Side-chain swaps in a nanobody against a YbaB/EbfC family protein

The target was a YbaB/EbfC family nucleoid-associated protein from Glycomyces. Its site comprised two helical segments and neighbouring loops, mixing nonpolar and charged side chains. The structures and binding effects described here, however reasonable, were computed and never measured.

Target sequence: MSEDSAEEMRGKAKAIERIAVELRAEAISEGGAVRVVAGAADSIWELDLRLNAFELSGVELGELIVETIKDANRKAGAEMAEQAGQIMGREISPESFDGTPERIEREEEQR

Starting nanobody: EVQLVESGGGVVQPGGSLRLSCVASRIISYKYFFAWYRQTPGNQRDWLATIFLKEFALYADSVKGRFTVSRDNAKNTVYLQMNSLRPEDTALYYCRDLVFQYWGQGTLVTVSS

Modelled complex:
């Protein structure tokens, strides 16, 4: 490996760390009742409930919150894949980073 | 909220190998970002390797080809496989969760002839 790539790799590592710390994605539920801001590793940074959220039953509101969290996490994963791909110089499909099990079928072969 | 515990350090002769483990207190996924650092007395922690997403890893030039970072999410563990160890690899080794910025306590590696 060349000496130039050593400095480049440290720069990439710093950029990847910045993504891990700073990346945020927002999802808003249909009707605007629930807003969620997610970051890396399924972290949740904001959860806002508007007045029309309280027109829902507790069960309905809980389900809507969970769905909005999933949407925010999906968006965060997609944005992370895009930014990390640019840093690494590889195009990475957002779907491959949304937690879709791409190797789960292999566990049945091993048993 | 993630606690990290390193282990696997010890004394080894030059040319030897060690595998360090970093066990996380919570279930981890491919969305987690981890790094390994090392520190000698009187110096700042020096970056060694980063593992992120499913299969991406970056290495400092000083360890590339000799060290390999990997993980086993089912065991909540990140590994650092260290081969062809040299006296200058003697240090306290730390893993770090980059998302929440937590550090482990460190595990000591001594490479001496």
């Amino acid at each position: 490996m060349s000496e130039d790539s050593a400095e480049e790799m440290r720069g990439k590592a710093k950029a990847i760390e910045r993504i891990a710390v700073e990346l945020r994605a927002e999802a808003i539920s249909e009707g605007g009742a629930v807003r969620v801001v997610a970051g890396a590793a399924d972290s949740i940074w904001e959860l806002d409930l508007r007045l029309n959220a309280f027109e829902l039953s507790g069960v309905e509101l809980g389900e809507l919150i969970v769905e909005t969290i999933k949407d925010a996490n999906r968006k965060a994963g997609a944005e992370m894949a895009e930014q990390a791909g640019q840093i690494m110089g590889r195009e990475i499909s957002p779907e491959s980073f949304d937690g879709t099990p791409e190797r789960i079928e292999r566990e049945e072969e091993q048993r | 909220e993630v606690q990290l515990v390193e282990s696997g350090g010890g004394v080894v002769q030059p040319g030897g190998s060690l595998r360090l483990s970093c066990v996380a207190s919570r279930i981890i996924s491919y969305k987690y970002f981890f790094a390994w650092y090392r520190q000698t007395p009187g110096n700042q922690r020096d970056w060694l390797a980063t593992i992120f997403l499913k299969e991406f890893a970056l290495y400092a030039d000083s360890v590339k080809g000799r060290f390999t970072v990997s993980r086993d999410n089912a065991k909540n563990t990140v590994y650092l496989q260290m081969n062809s160890l040299r006296p200058e690899d003697t240090a306290l080794y730390y893993c770090r969760d980059l998302v929440f910025q937590y550090w482990g306590q460190g595990t000591l590696v001594t490479v001496s002839s």

Residues were numbered sequentially along each chain, without an antibody numbering scheme. Each mutant was made from and compared with the reference, the best design up to that point, initially the starting nanobody.

1. Following Phe33Tyr and Arg96Gln, predicted binding was reduced. In CDR1, Tyr33 kept the packing against target Ile16, Ala20 and Met80, but brought a hydroxyl to this nonpolar patch. In CDR3, Gln96 gave up the salt bridge to target Glu17, although binder Gln101 gained a hydrogen bond there. Either swap could have been responsible.

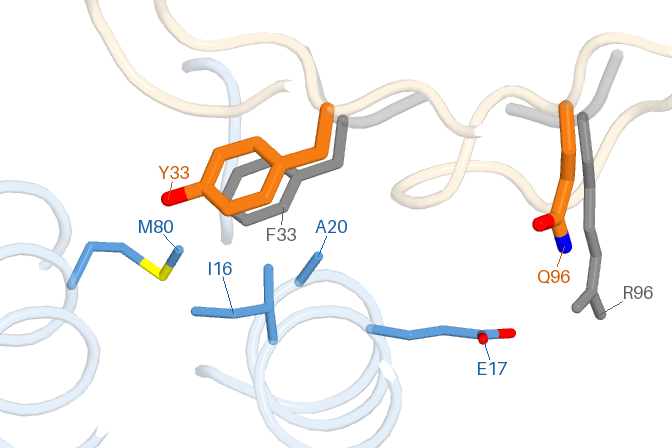
Phe33Tyr and Arg96Gln beside target Ile16, Glu17, Ala20 and Met80, with old side chains gray, new ones orange and target residues blue. In every panel, a dashed line is a polar contact in that particular model; only those that persist from model to model count as bonds in the text.

2. Introduced together in CDR1, Tyr30Lys and Phe33Arg were a severe setback for predicted binding. The mutant could not be placed reliably on the target. Tyr30 had only grazed target Arg103, whereas Phe33 had covered the nonpolar patch, a plausibly costly place for a charge.

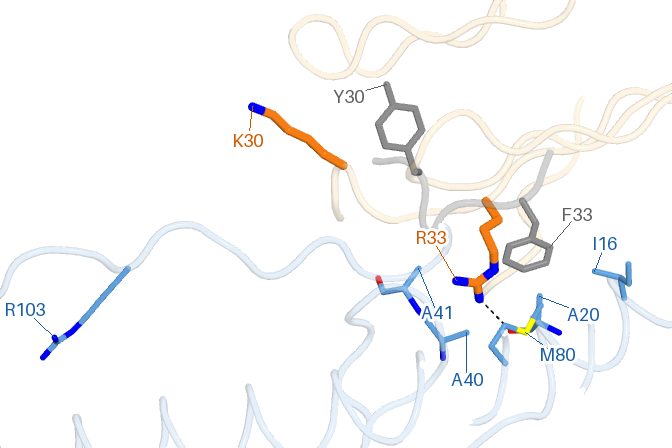
Phe33Arg and Tyr30Lys with target Ile16, Ala20, Met80 and Arg103.

3. With Phe52Val and Val99Ala, the modelled association seemed to improve. Val52 in CDR2 kept target Ile16 but lost Met88, while Ala99 in CDR3 kept target Ala40 and exchanged Ala41 for Ala20. Binder Lys31 and Tyr32 gained hydrogen bonds to the backbone of target Ala41, suggesting that smaller side chains let CDR1 settle closer. Both swaps were carried forward.

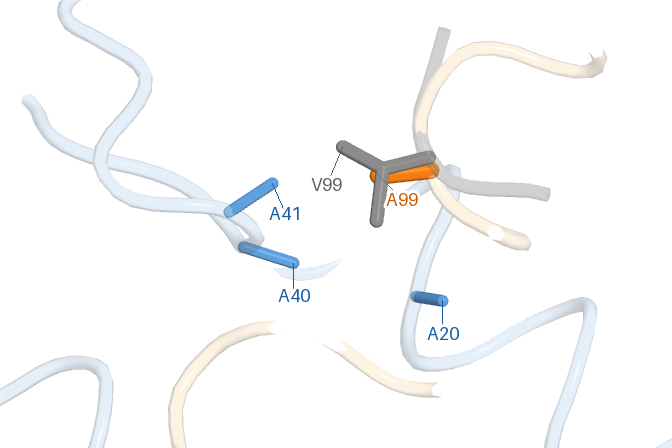
Val99Ala with target Ala20, Ala40 and Ala41.

4. When Lys31Arg was made in CDR1, binding was predicted to be better. Lys31 had formed a salt bridge with target Asp42 and a backbone hydrogen bond with Ala41, which Arg31 merely brushed, so its own contacts did not explain the gain. Binder Tyr32, however, moved from target Ala41 to Met80 and Phe97, hydrogen-bonding to the latter's backbone. This mutant became the reference.

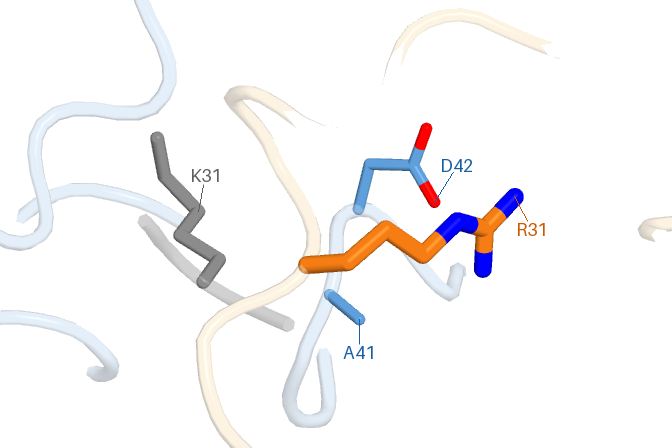
Lys31Arg near target Ala41 and Asp42, with the old binder laid onto the new pose.

5. Setting Leu58Pro against the reference, the predicted advantage lay with the reference. Leu58 in CDR2 had spanned target Met9, Lys12, Ala13 and Met88, whereas proline reached only Met88. The lost nonpolar packing probably mattered, though CDR1 also rearranged, with Arg31 bridging to target Asp42 and Tyr32 leaving target Phe97.

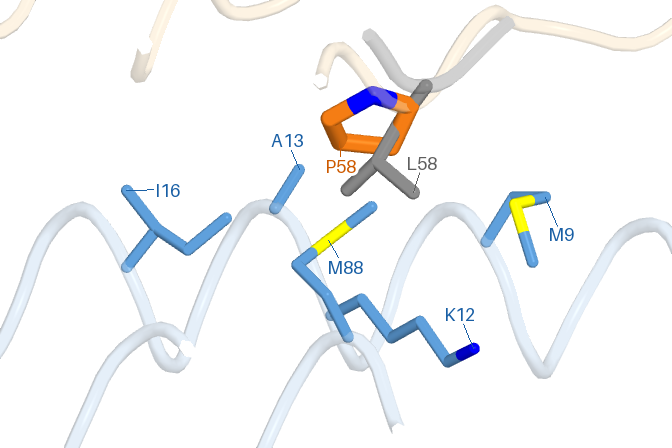
Leu58Pro with target Met9, Lys12, Ala13, Ile16 and Met88.

6. Following Tyr30Arg and Val52Pro, predicted binding was sharply reduced. No dependable pose emerged. Tyr30 had rested on target Asp42 and Gly99, and Val52 on target Ile16. Proline may have distorted CDR2, but this was also the second failed pairing with a positive charge at position 30.

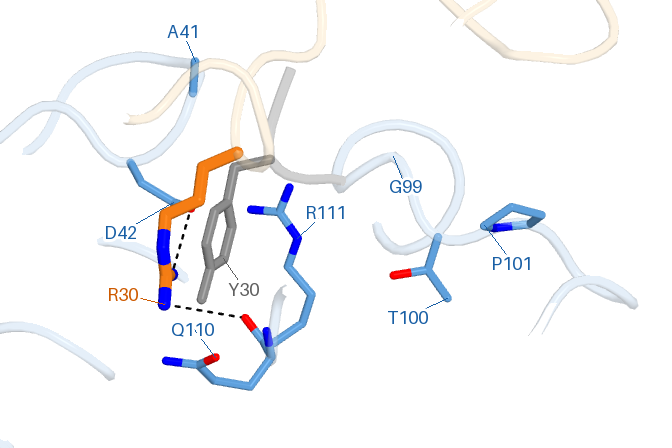
Tyr30Arg with target Ala41, Asp42, Gly99, Thr100 and Pro101.

7. Introduced into the reference, Tyr32Ser and Ala99Leu were a major setback for computed binding. Ser32 lost the tyrosine's packing on target Met80 and Phe97 and its hydrogen bonds to the target backbone. Leu99 lay against target Ala41 instead of Ala20, and binder Phe100 lost Ala41, perhaps through crowding. New bonds from binder Ser29 and Arg31 to target Asp42 did not compensate.

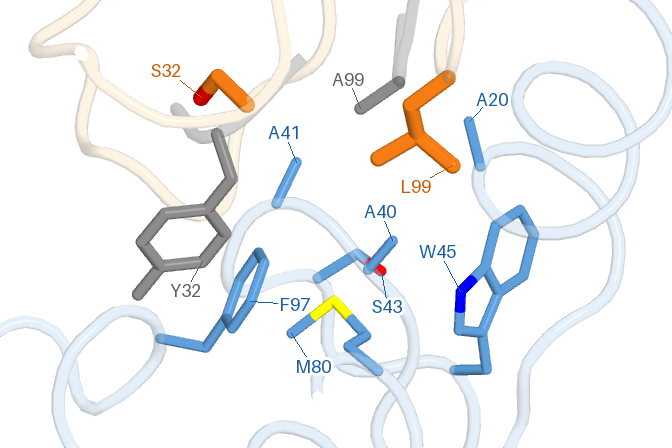
Tyr32Ser and Ala99Leu with target Ala20, Ala40, Ala41, Met80 and Phe97.

8. With Phe33Tyr and Tyr59Leu, the modelled association seemed to deteriorate. Position 59 in CDR2 scarcely reached target Met9 with either residue. Tyr33 exchanged target Ala20 for Ala84, and neighbouring Tyr32 lost target Met80 and Phe97. This second decline involving Tyr33 hinted that the patch disfavoured a hydroxyl, although the swap was never tested alone.

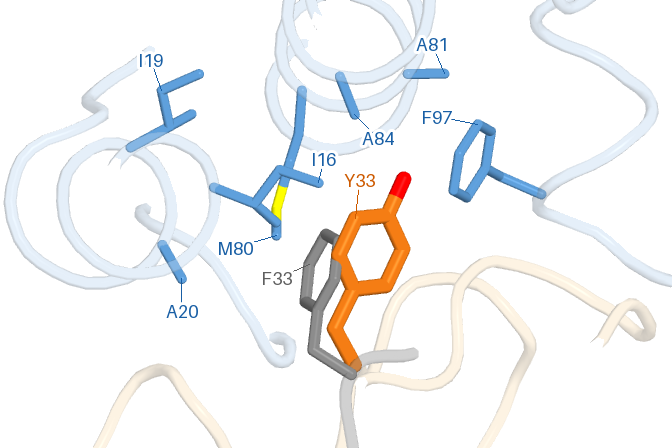
Phe33Tyr with target Ile16, Ala20, Met80, Ala84 and Phe97.

9. When Phe56Gln and Leu58Phe were made in CDR2, binding was predicted to be much poorer. The complex could not be modelled with confidence. Phe56 had lain across target Met88, Arg90 and Ile92, which a polar amide might cover poorly. Equally, a rigid ring might not have fitted leucine's place between target Ala13 and Met88.

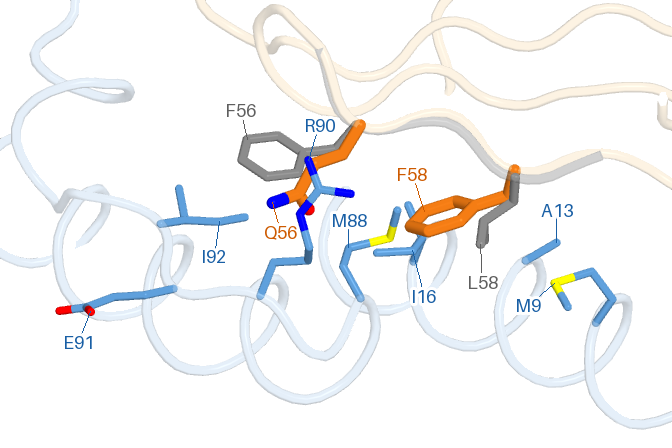
Leu58Phe and Phe56Gln near target Ala13, Met88, Arg90 and Ile92, with the mutant laid onto the earlier design's pose.

10. Tyr30Asp with Phe56Leu, set against the reference, gave a near tie in predicted binding. Leu56 preserved the packing on target Met88, Arg90 and Ile92, so an aromatic ring appeared unnecessary. Asp30 lost the tyrosine's packing on target Asp42 and Gly99, while Arg31 gained a salt bridge to Asp42 and Tyr32 left target Phe97. The reference was retained.

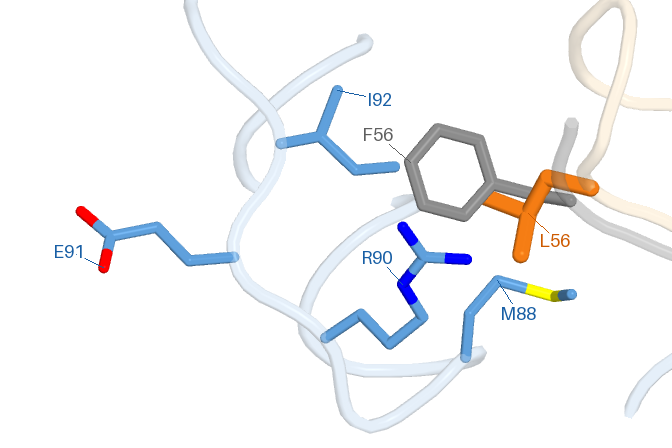
Phe56Leu with target Met88, Arg90, Glu91 and Ile92.

11. Following Tyr32Ser and Phe56Leu, predicted binding was enhanced. Leu56 again kept the phenylalanine's partners, while Ser32 surrendered the tyrosine's contacts. Removing that ring may have made room for its neighbours. Binder Ser29 now hydrogen-bonded to target Asp42, and Arg31 bridged to Asp42, bonded to the backbones of target Ala41, Asn73 and Phe97, and packed on Gly77 and Met80. Both swaps entered the reference. In hindsight, Ala99Leu was the likelier liability in mutant 7.

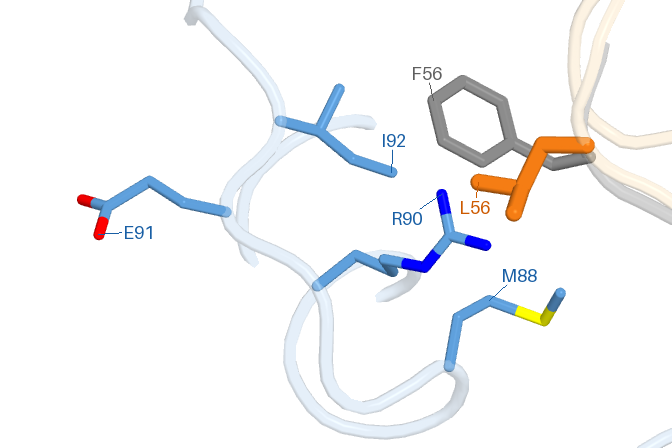
Phe56Leu beside target Met88, Arg90 and Ile92.

12. Introduced alone, Val52Ile was an essentially neutral change for predicted binding. Both residues packed on target Ile16 and Met88. The extra carbon found no new partner, and binder Thr50 and Leu58 lost target Ile16 and Met9, respectively. Valine was kept.

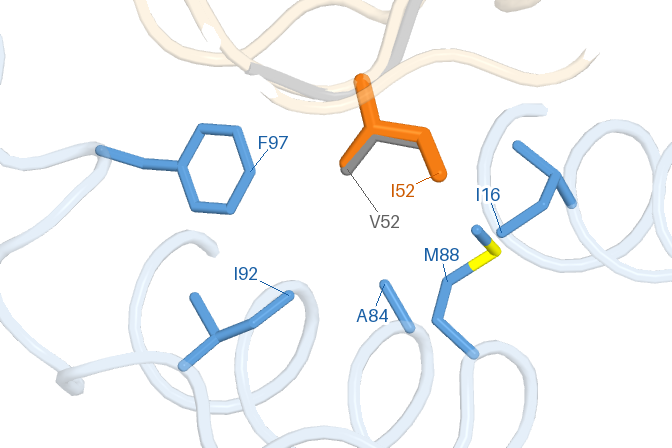
Val52Ile with target Ile16, Ala84, Met88, Ile92 and Phe97.

13. With Arg31Thr and Phe100Ile, the modelled association seemed to deteriorate greatly. Thr31 still hydrogen-bonded to the backbone of target Ala41 and touched Gly77 and Met80, but the short, neutral side chain lost Asp42, Asn73 and Phe97. In CDR3, Ile100 failed to maintain the phenylalanine's contact with target Ala41. Both losses may have contributed.

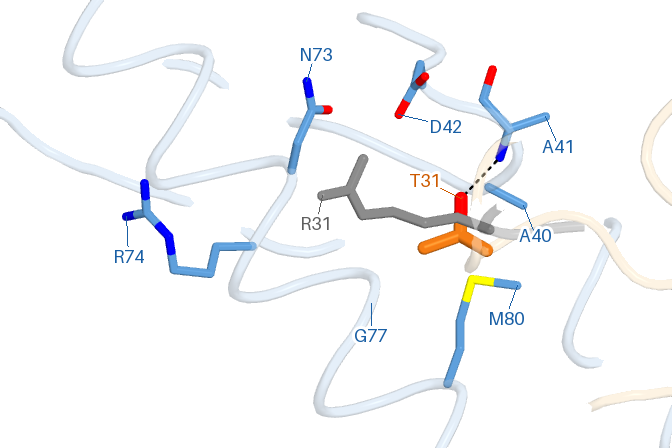
Arg31Thr with target Ala41, Asp42, Asn73, Gly77 and Met80.

14. When Leu58Ile and Ala99Pro were made, binding was predicted to be far poorer. Ile58 kept leucine's partners and added target Ile16, while Pro99 added target Ala20 and Ala41 to Ala40, so local packing did not explain the decline. Binder Arg31 did lose its backbone hydrogen bond to target Ala41, possibly because proline disturbed the fit there.

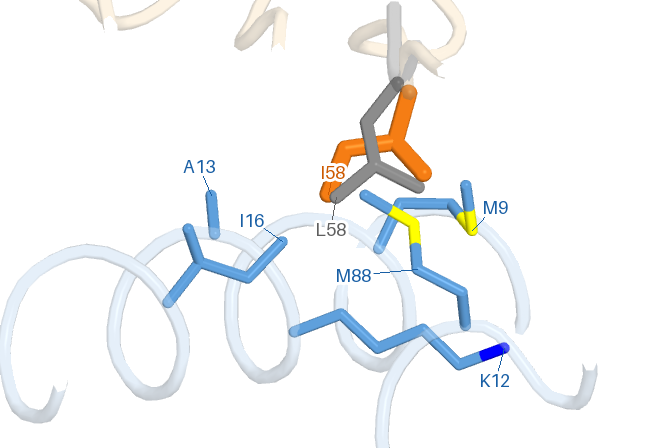
Leu58Ile with target Met9, Lys12, Ala13, Ile16 and Met88.

15. Comparing Arg31Phe with the reference, a large predicted advantage went to the reference. The ring still packed on target Gly77, Met80 and Phe97, but the salt bridge to Asp42 and the hydrogen bonds to the target backbone disappeared. This single swap suggested that bulk could not replace arginine's charge and hydrogen-bond donors.

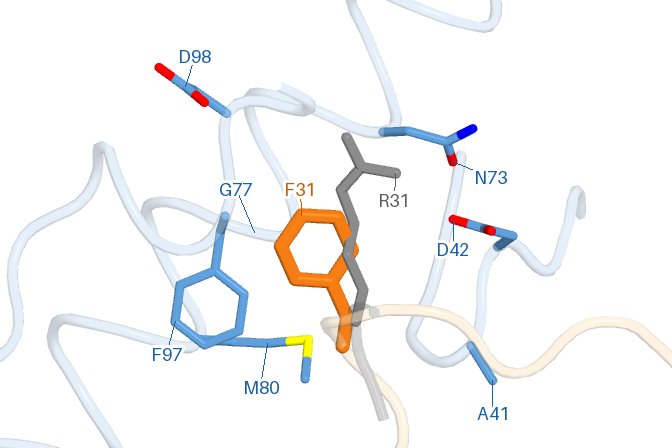
Arg31Phe with target Ala41, Asp42, Asn73, Gly77, Met80 and Phe97.

16. Following Ser29Arg and Asp97Tyr, predicted binding was greatly reduced. Ser29 in CDR1 had packed on target Ala41 and hydrogen-bonded to Asp42, whereas Arg29 found no stable partner despite the nearby negative charge. In CDR3, Tyr97 pressed on target Ala41, which the aspartate had hardly reached, and binder Ala99 lost target Ala40. Either larger residue may have crowded this loop.

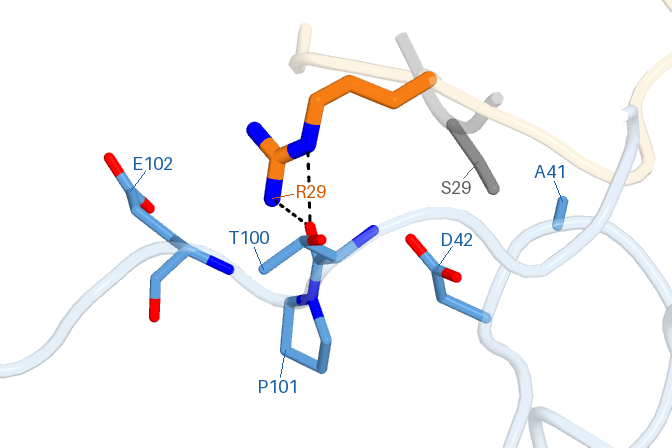
Ser29Arg with target Ala41, Asp42, Thr100, Pro101 and Glu102.

The best design overall was mutant 11, carrying Lys31Arg, Tyr32Ser, Phe52Val, Phe56Leu and Val99Ala. Its interface was modelled confidently, and its predicted binding was far better than that of the starting nanobody.

Final nanobody: EVQLVESGGGVVQPGGSLRLSCVASRIISYRSFFAWYRQTPGNQRDWLATIVLKELALYADSVKGRFTVSRDNAKNTVYLQMNSLRPEDTALYYCRDLAFQYWGQGTLVTVSS

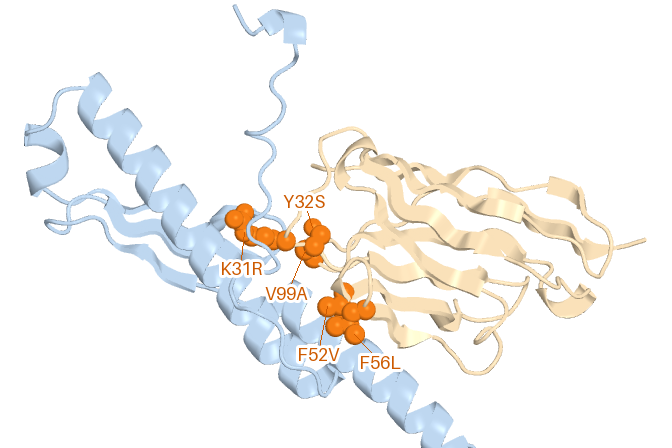
The final complex, with the target pale blue, the binder pale orange and side chains that differ from the start as orange spheres.

Taken together, the predictions favoured nonpolar cover for the target's helices: binder Phe33 on Ile16 and Met80, valine or isoleucine at 52 on Ile16 and Met88, Leu58 on Met9 and Ala13, and leucine or phenylalanine at 56 on Met88 and Ile92. They also favoured specific polar partners, with binder Arg31 and Ser29 meeting target Asp42 and binder Arg96 meeting target Glu17. Small residues at binder positions 32 and 99 appeared to leave room for this arrangement.

The predictions disfavoured Pro58 and Phe31, each tested alone. Evidence from paired swaps was less certain, but argued against polar residues at binder positions 33 and 56, positive charges at 29 and 30, proline at 52 or 99, and added bulk at 97 or 99 beside target Ala40 and Ala41.